# Substitutions in a helical minibinder against a Marinifilum PrcB-like protein

The target is the protease stability complex PrcB-like protein from Marinifilum. Its binding site is built mostly from strands and loops that mix aromatic, polar and charged side chains.

Target sequence: MKQLKLVLILLLVTFLGCNDEDMSQLETNIDYIEIAKSALYGNGEEGISQSNMVIRNETDWEKLKNQMDSYNDVTDNFNETDIDFDANILIAVFLEIKRNGYEVNIKKVTQTENIVSVSTTENAFMSSVICQPFCIIKIPKTEKNITFE

Starting binder, 63 residues: PPPTLEQVEEAQRQYQEAEAEYLYRFYESGDDYEEEELKEFQRYLGFLFAKWRRALRKYEESQ

Backbone model:
């Protein structure tokens, strides 16, 4: 424990002294459009792991939609299904399988000079369902690294 | 057009009836069942839950 604290303090001092990111601390919001907020009900058999995805092209988008529709026609209820990937990208958040009704929401999407940060929240509802909650949003196309909080 | 309140209440009732059957069949009755029967009912219950939740959301958005 004492040696671990010493190592952590040395790492912090080194990191602070070499922090090239001082110029990129300014953080602004990115507007986004909700494509979908729902859940999968195939007991995980759709084959989609708990994951955070960035979808940048039609091929990957069609593959994901086909997986999501394996057991229920989930994409029938999407706000948009045809996406202009010359102008946009998608961010998809899939939670682990839950033994209750859950919804996942985007809390905010922000950017700095070098990164886009996505944060989410989740809420539970009393029910007997087993579900895999997901949320999918559209943002303007960016080459910045996408991170998840 | 947005669903009416009556349509939301019907979707809720369909879910609640299916949930009651689910709980009785697989957790209260003591009857044997195949794993495939359980999974199929879980998917059906999820379908009804999703239908109700979507209808409720659209109704609330239209108010």
């Amino acid at each position: 424990m004492k040696q671990l604290k010493l190592v952590l303090i040395l790492l912090l001092v080194t990191f602070l002294g070499c922090n090239d990111e001082d110029m990129s601390q300014l953080e602004t919001n990115i507007d986004y459009i909700e494509i979908a907020k729902s859940a999968l009900y195939g007991n995980g058999e759709e084959g989609i792991s708990q994951s955070n995805m960035v979808i940048r092209n039609e091929t990957d988008w069609e593959k994901l939609k086909n997986q999501m529709d394996s057991y229920n026609d989930v994409t029938d209820n999407f706000n948009e299904t045809d996406i202009d990937f010359d102008a946009n990208i998608l961010i998809a958040v899939f939670l682990e399988i839950k033994r209750n009704g859950y919804e996942v929401n985007i809390k905010k999407v922000t950017q700095t000079e070098n990164i886009v940060s996505v944060s989410t929240t989740e809420n539970a509802f009393m029910s007997s369902v087993i579900c895999q909650p997901f949320c999918i949003i559209k943002i303007p196309k960016t080459e910045k690294n996408i991170t998840f909080e | 057009p947005p669903p009416t309140l009556e349509q939301v209440e019907e979707a809720q009732r369909q879910y609640q009836e299916a949930e009651a059957e689910y709980l009785y069949r697989f957790y209260e009755s003591g009857d044997d069942y195949e794993e495939e029967e359980l999974k199929e009912f879980q998917r059906y219950l999820g379908f009804l839950f999703a239908k109700w939740r979507r209808a409720l959301r659209k109704y609330e958005e239209s108010q």

The site includes target Tyr41, target Glu103 and the target loop from Phe125 to Ile130. All structures and outcomes described here are computed predictions rather than experimental findings.

Each round alters the template, meaning the best design so far. Residues belong to the binder unless marked as the target's.

## Round 1: Tryptophan in place of Phe49

The Trp49 variant's predicted binding is stronger than that of the starting design. On the second helix, Phe49 lies against target Gly101, Ser127 and Val129. Tryptophan trades the serine contact for target Phe125, suggesting that its larger ring better spans this nonpolar patch. Trp49 joins the template.

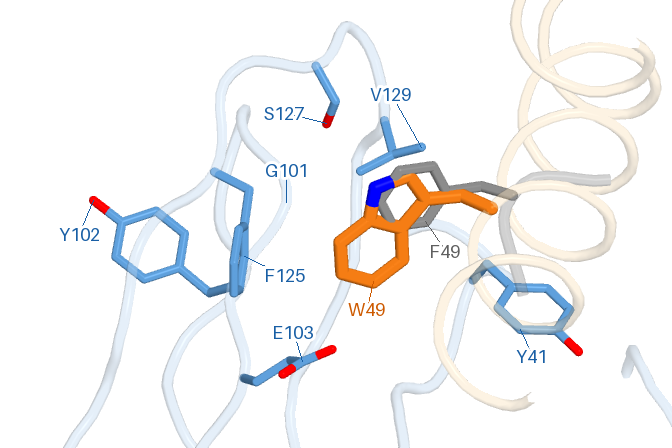
Tryptophan (new, orange) in place of Phe49 (old, gray), with target residues in blue, including Gly101, Phe125 and Val129. Each close-up shows one of several predicted models, with close polar atoms joined by dashes; the discussion ignores those that don't recur across predictions.

## Round 2: Histidine in place of Phe47

In the His47 variant, modelled recognition of the target about equals the template's. Phe47, on the second helix, rests against target Tyr41, which histidine only grazes. That contact apparently contributes little, and Phe47 stays.

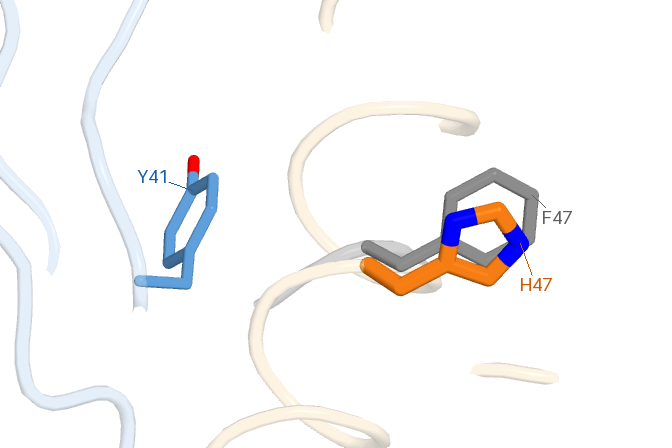
Histidine in place of Phe47, with target Tyr41.

## Round 3: Glutamine in place of Arg43, phenylalanine in place of Leu45

With both second-helix substitutions, engagement is expected to fade sharply. Gln43 keeps arginine's contact with target Tyr71 but loses target Gly42. Phe45 adds target Val129 to leucine's contact with target Ser128, while Tyr15 loses its hydrogen bond to that serine's backbone. Neither substitution can be blamed separately, and both are dropped.

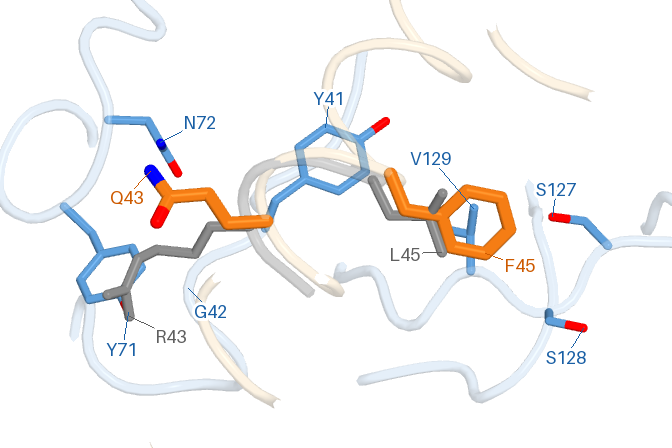
Glutamine in place of Arg43 and phenylalanine in place of Leu45, with target Gly42, Tyr71, Ser128 and Val129.

## Round 4: Serine in place of Leu45

When Ser45 is introduced, the predicted complex is much weaker. Leu45 sits against target Ser128, but the variant cannot be placed reliably. Serine's small size and lower helix propensity are possible causes.

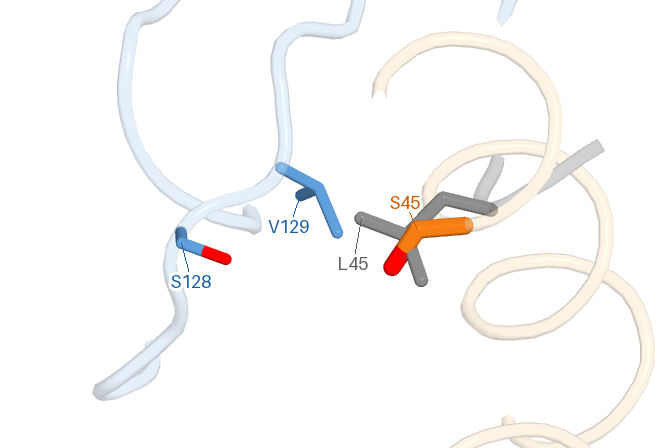
Serine in place of Leu45, with target Ser128 and Val129.

## Round 5: Aspartate in place of Arg57

Asp57 seems unfavorable to binding in the prediction. Late in the second helix, Arg57 forms a salt bridge with target Glu34 and touches the similarly charged target Lys37. Aspartate gives up these contacts and brings a negative charge near target Glu103, which probably repels it.

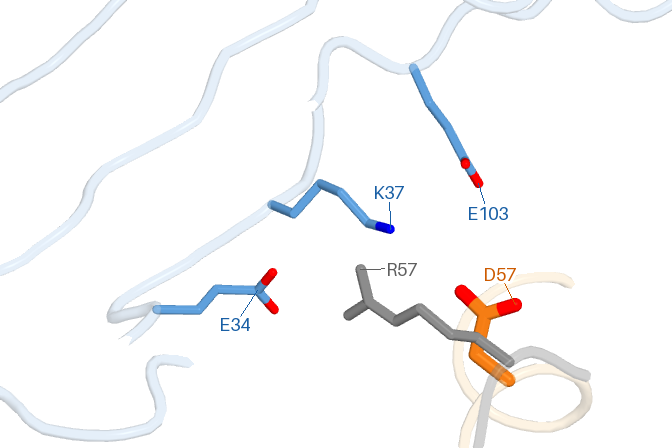
Aspartate in place of Arg57, with target Glu34, Lys37 and Glu103.

## Round 6: Tryptophan in place of Tyr15, methionine in place of Gly46

This double variant's computed binding is on par with the template's. On the first helix, Tyr15 touches target Val129 and hydrogen-bonds to the backbone of target Ser128, whereas Trp15 meets target Phe125. On the second, Gly46 only skims target Tyr41 and Val129, whereas Met46 presses against target Tyr41 and Val74. The binder sits differently without a net gain, so neither substitution is kept.

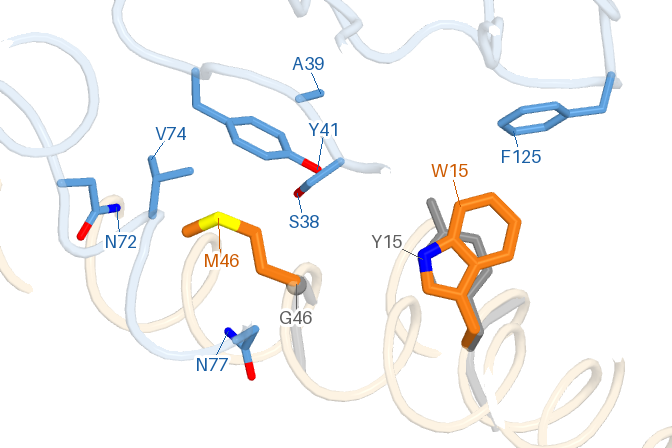
Tryptophan in place of Tyr15 and methionine in place of Gly46, with target Tyr41, Val74 and Phe125 and the old binder overlaid on the new pose.

## Round 7: Glutamine in place of Arg53

In the Gln53 variant, predicted recognition is far poorer. From the second helix, Arg53 forms a salt bridge with target Glu103 and lies against target Phe125. Shorter, neutral glutamine finds no lasting partner.

Elsewhere, Tyr15 and Glu19 lose their hydrogen bonds to the backbone of target Ser128, and Lys39 loses its salt bridge to target Glu45. New contacts with target Ile130 and Asn77 evidently do not compensate.

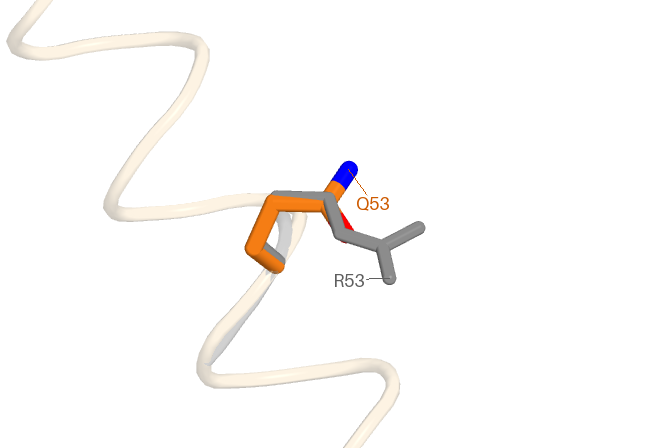
Glutamine in place of Arg53, with the old binder overlaid on the new pose and no target residue near enough to draw.

## Round 8: Tyrosine in place of Gln42

The Tyr42 variant's engagement is predicted to fall steeply. Gln42, on the second helix, hydrogen-bonds to target Asn43. A rigid ring may fit poorly there, but the variant's placement is too uncertain to tell.

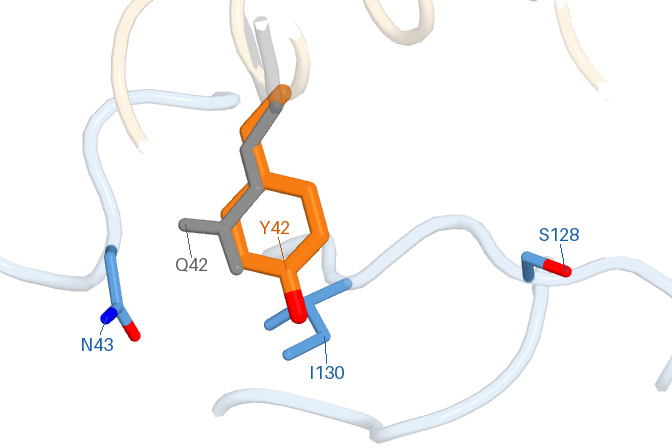
Tyrosine in place of Gln42, with target Asn43, Ser128 and Ile130.

## Round 9: Alanine in place of Gly46

With Ala46 introduced, the modelled complex is weaker. The added methyl group meets target Tyr41, which glycine hardly reaches, but Lys39, Gln42 and Arg43 lose their respective contacts with target Glu45, Asn43 and Gly42. In this pose, even a small side chain may nudge the helix away from the loop.

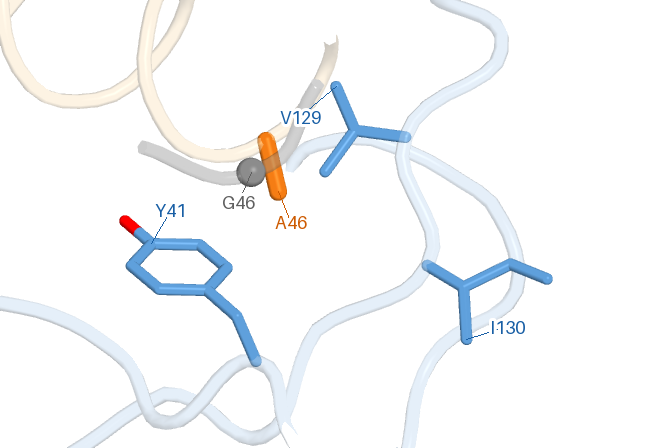
Alanine in place of Gly46, with target Tyr41, Val129 and Ile130.

## Round 10: Threonine in place of Arg53

Thr53 appears strongly unfavorable to predicted binding. Arginine's contacts with target Glu103 and Phe125 vanish without a stable replacement. Like glutamine, threonine presumably lacks the necessary reach and charge.

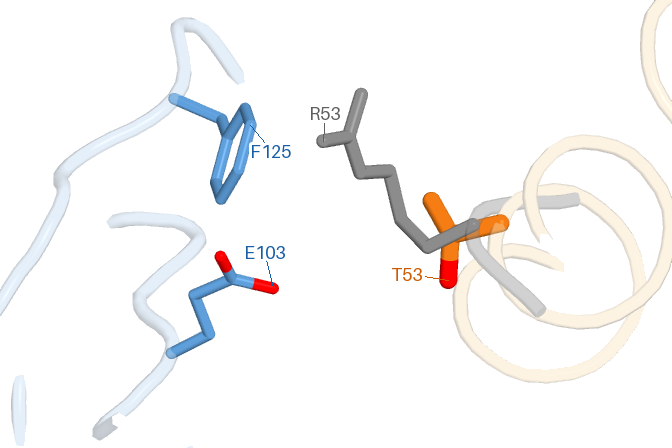
Threonine in place of Arg53, with target Glu103 and Phe125.

## Round 11: Lysine in place of Arg43

The Lys43 variant's computed binding is weaker than the template's. Lysine retains target Tyr71 but loses target Gly42. The Gln42 hydrogen bond to target Asn43 and the Arg54 contact with target Asn77 also disappear. Since charge is conserved, arginine's length and flat guanidinium group probably matter.

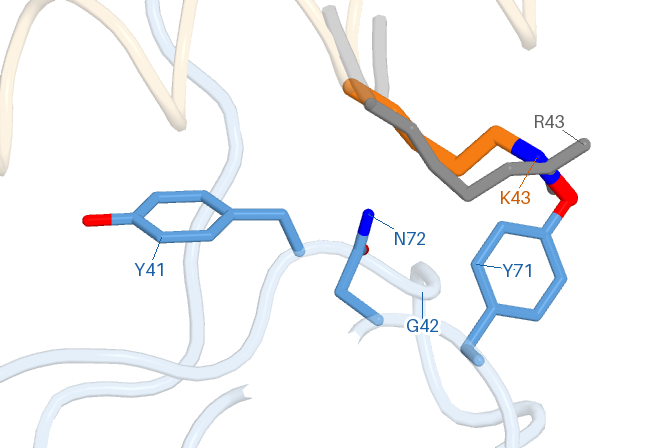
Lysine in place of Arg43, with target Gly42 and Tyr71.

## Round 12: Glutamate in place of Lys39, tyrosine in place of Trp49

In this double variant, modelled recognition is much poorer. Reversing the charge at position 39, on the second helix, removes the salt bridge to target Glu45. Tyr49 touches target Ser127 instead of target Phe125, as phenylalanine does. Gln42 and Arg43 also let go of target Asn43 and Gly42, respectively. Either substitution, or both, could be responsible.

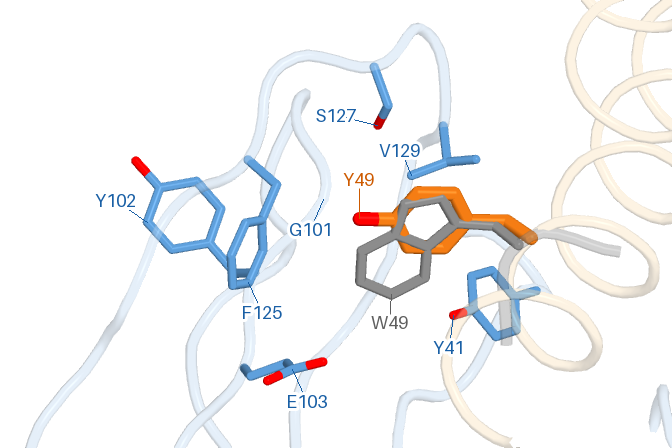
Tyrosine in place of Trp49, with target Gly101, Phe125, Ser127 and Val129.

## Round 13: Threonine in place of Glu19

The Thr19 variant's engagement is expected to weaken greatly. Glu19, on the first helix, hydrogen-bonds to both the backbone and side chain of target Ser128. Threonine may be too short to do so, although no dependable structure confirms this.

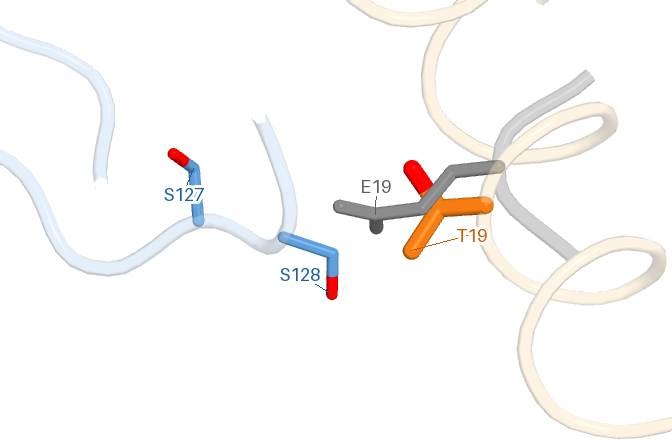
Threonine in place of Glu19, with target Ser127 and Ser128.

## Round 14: Glutamate in place of Ala50

When Glu50 is introduced, the predicted complex is tighter. Ala50, on the second helix, scarcely reaches target Ser38 and Tyr41. Glutamate lies against both and hydrogen-bonds to them, while Arg57 gains a salt bridge to target Glu103. These polar contacts plausibly explain the gain, and Glu50 joins Trp49 in the template.

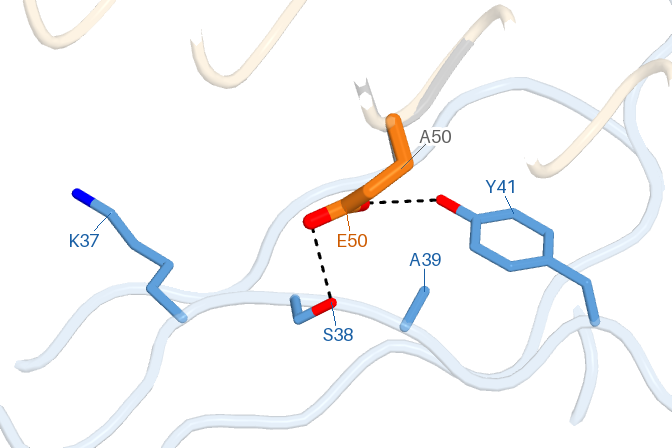
Glutamate in place of Ala50, with target Ser38 and Tyr41.

## Round 15: Valine in place of Glu50

Placed in this template, Val50 seems highly unfavorable to computed binding. Valine still touches target Tyr41 but cannot make glutamate's hydrogen bonds. Trp49 loses target Gly101 and Phe125, and Lys39 loses its salt bridge. A new hydrogen bond from Arg54 to the backbone of target Asp73 apparently falls short of offsetting this.

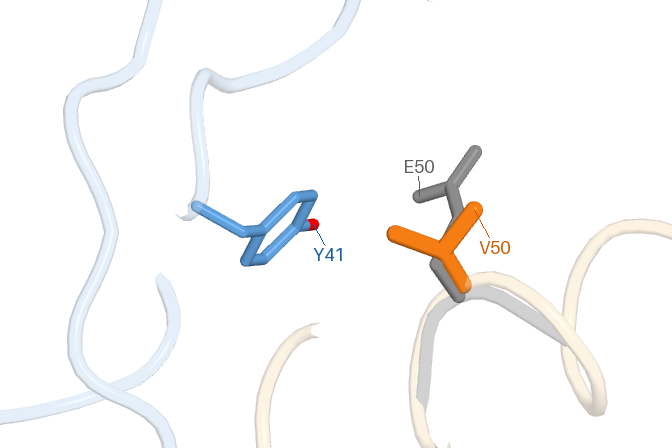
Valine in place of Glu50, with target Tyr41 and the old binder overlaid on the new pose.

## Round 16: Tyrosine in place of Glu50

The Tyr50 variant's predicted binding is far weaker than the template's. Tyrosine leaves target Ser38, rests against target Tyr41 and Asn72, and hydrogen-bonds to target Asn77 and the backbone of target Asp73.

The binder shifts, and Trp49 gains a hydrogen bond to target Tyr41 but loses target Gly101. The Lys39 salt bridge and the Glu19 bond to the target backbone also break. The new contacts seem to cost more useful ones.

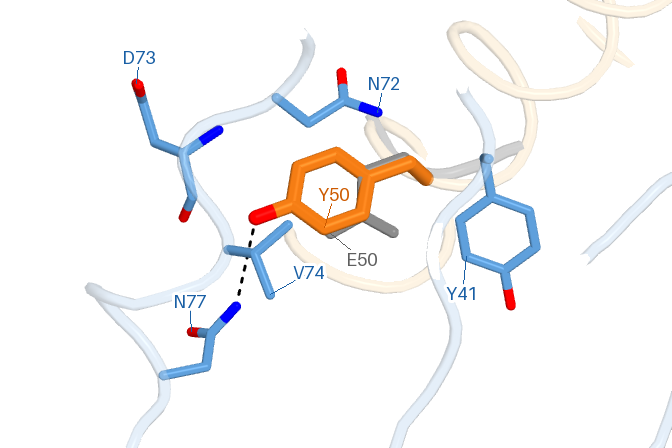
Tyrosine in place of Glu50, with target Tyr41, Asn72, Asp73 and Asn77 and the old binder overlaid on the new pose.

## Round 17: Valine in place of Glu50, glutamine in place of Arg57

In this double variant, predicted recognition improves over the template. Val50 trades glutamate's hydrogen bonds for packing against target Ala39 and Tyr41. Gln57 hydrogen-bonds to target Glu34, giving up arginine's contacts with target Lys37 and Glu103.

Tyr15 gains a hydrogen bond to the backbone of target Val129, Lys58 bonds to target Asn79, and Phe47 meets target Tyr41. Meanwhile, Glu19, Lys39 and Gln42 lose their respective polar links to target Ser128 (its side chain), Glu45 and Asn43.

Because Val50 alone fares badly, Gln57 appears to change what position 50 can use, perhaps by relieving repulsion from target Lys37. Gln57 is untested alone, and both substitutions enter the template.

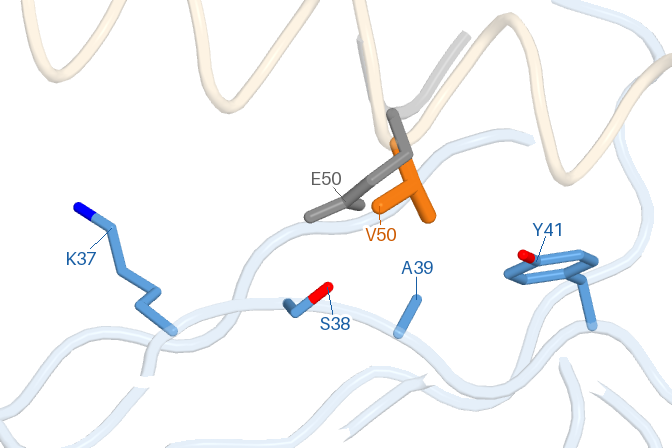
Valine in place of Glu50, with target Lys37, Ser38, Ala39 and Tyr41.

## Round 18: Alanine in place of Arg53

The Ala53 variant's modelled engagement fades markedly. Alanine holds neither target Glu103 nor target Phe125, and the binder shifts. Tyr15 loses its backbone hydrogen bond, Trp49 loses target Ser127, and Val50 loses target Ala39. Arg53 thus appears to anchor the wider interface.

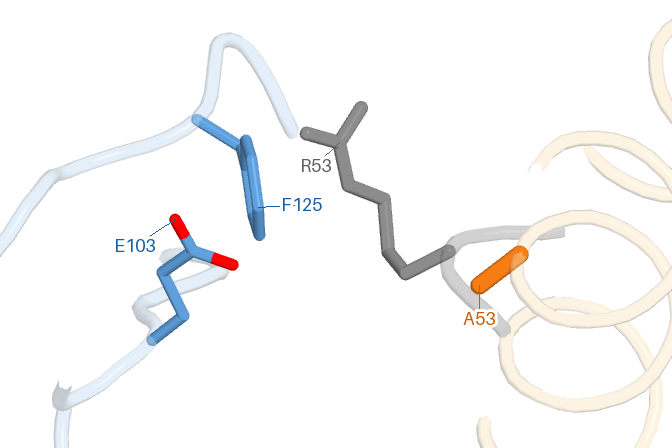
Alanine in place of Arg53, with target Glu103 and Phe125.

## Round 19: Phenylalanine in place of Gln42

When Phe42 is introduced, the computed complex is much weaker. Both side chains touch target Ile130, and Glu19, Arg53 and Gln57 even gain interactions. The contacts do not explain this result, and Gln42 stays.

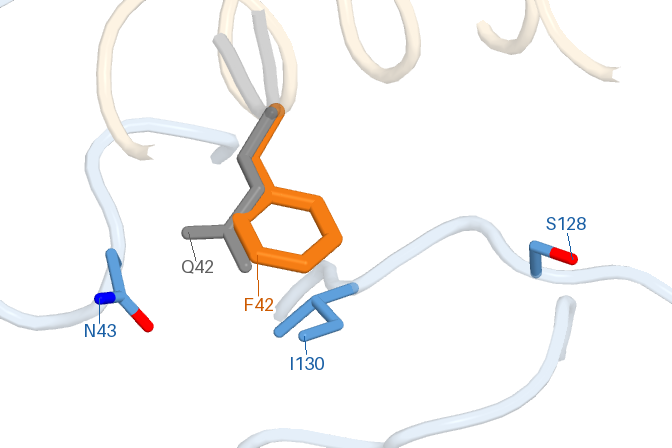
Phenylalanine in place of Gln42, with target Asn43, Ser128 and Ile130.

## The final design and what the target favors

The best design comes from round 17, with tryptophan in place of Phe49, valine in place of Ala50 and glutamine in place of Arg57. Its predicted binding is far stronger than the starting design's, and its interface is modelled with confidence.

Final sequence: PPPTLEQVEEAQRQYQEAEAEYLYRFYESGDDYEEEELKEFQRYLGFLWVKWRRALQKYEESQ

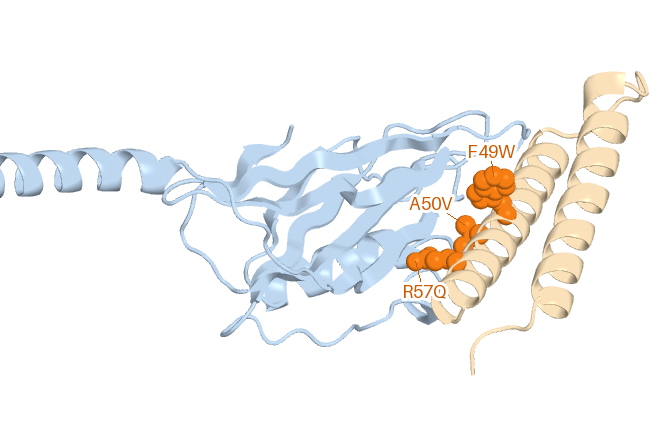
The final complex, with the target pale blue, the binder pale orange and side chains that differ from the start as orange spheres.

The predictions favor a second helix centered on Trp49, whose broad ring covers target Gly101, Phe125, Ser127 and Val129, and Arg53, whose long, positive side chain reaches target Glu103 and Phe125. Beside target Tyr41, position 50 can use glutamate with Arg57 or, better, valine with neutral Gln57. On the first helix, Tyr15 and Glu19 supply hydrogen bonds to the backbone of target Val129 and Ser128.

Around this core, the predictions favor keeping Gln42, Arg43, Leu45 and Gly46, while position 47 tolerates histidine. They disfavor aromatic rings at 42, serine at 45, threonine at 19, tyrosine at 50, shorter neutral side chains at 53 and aspartate at 57.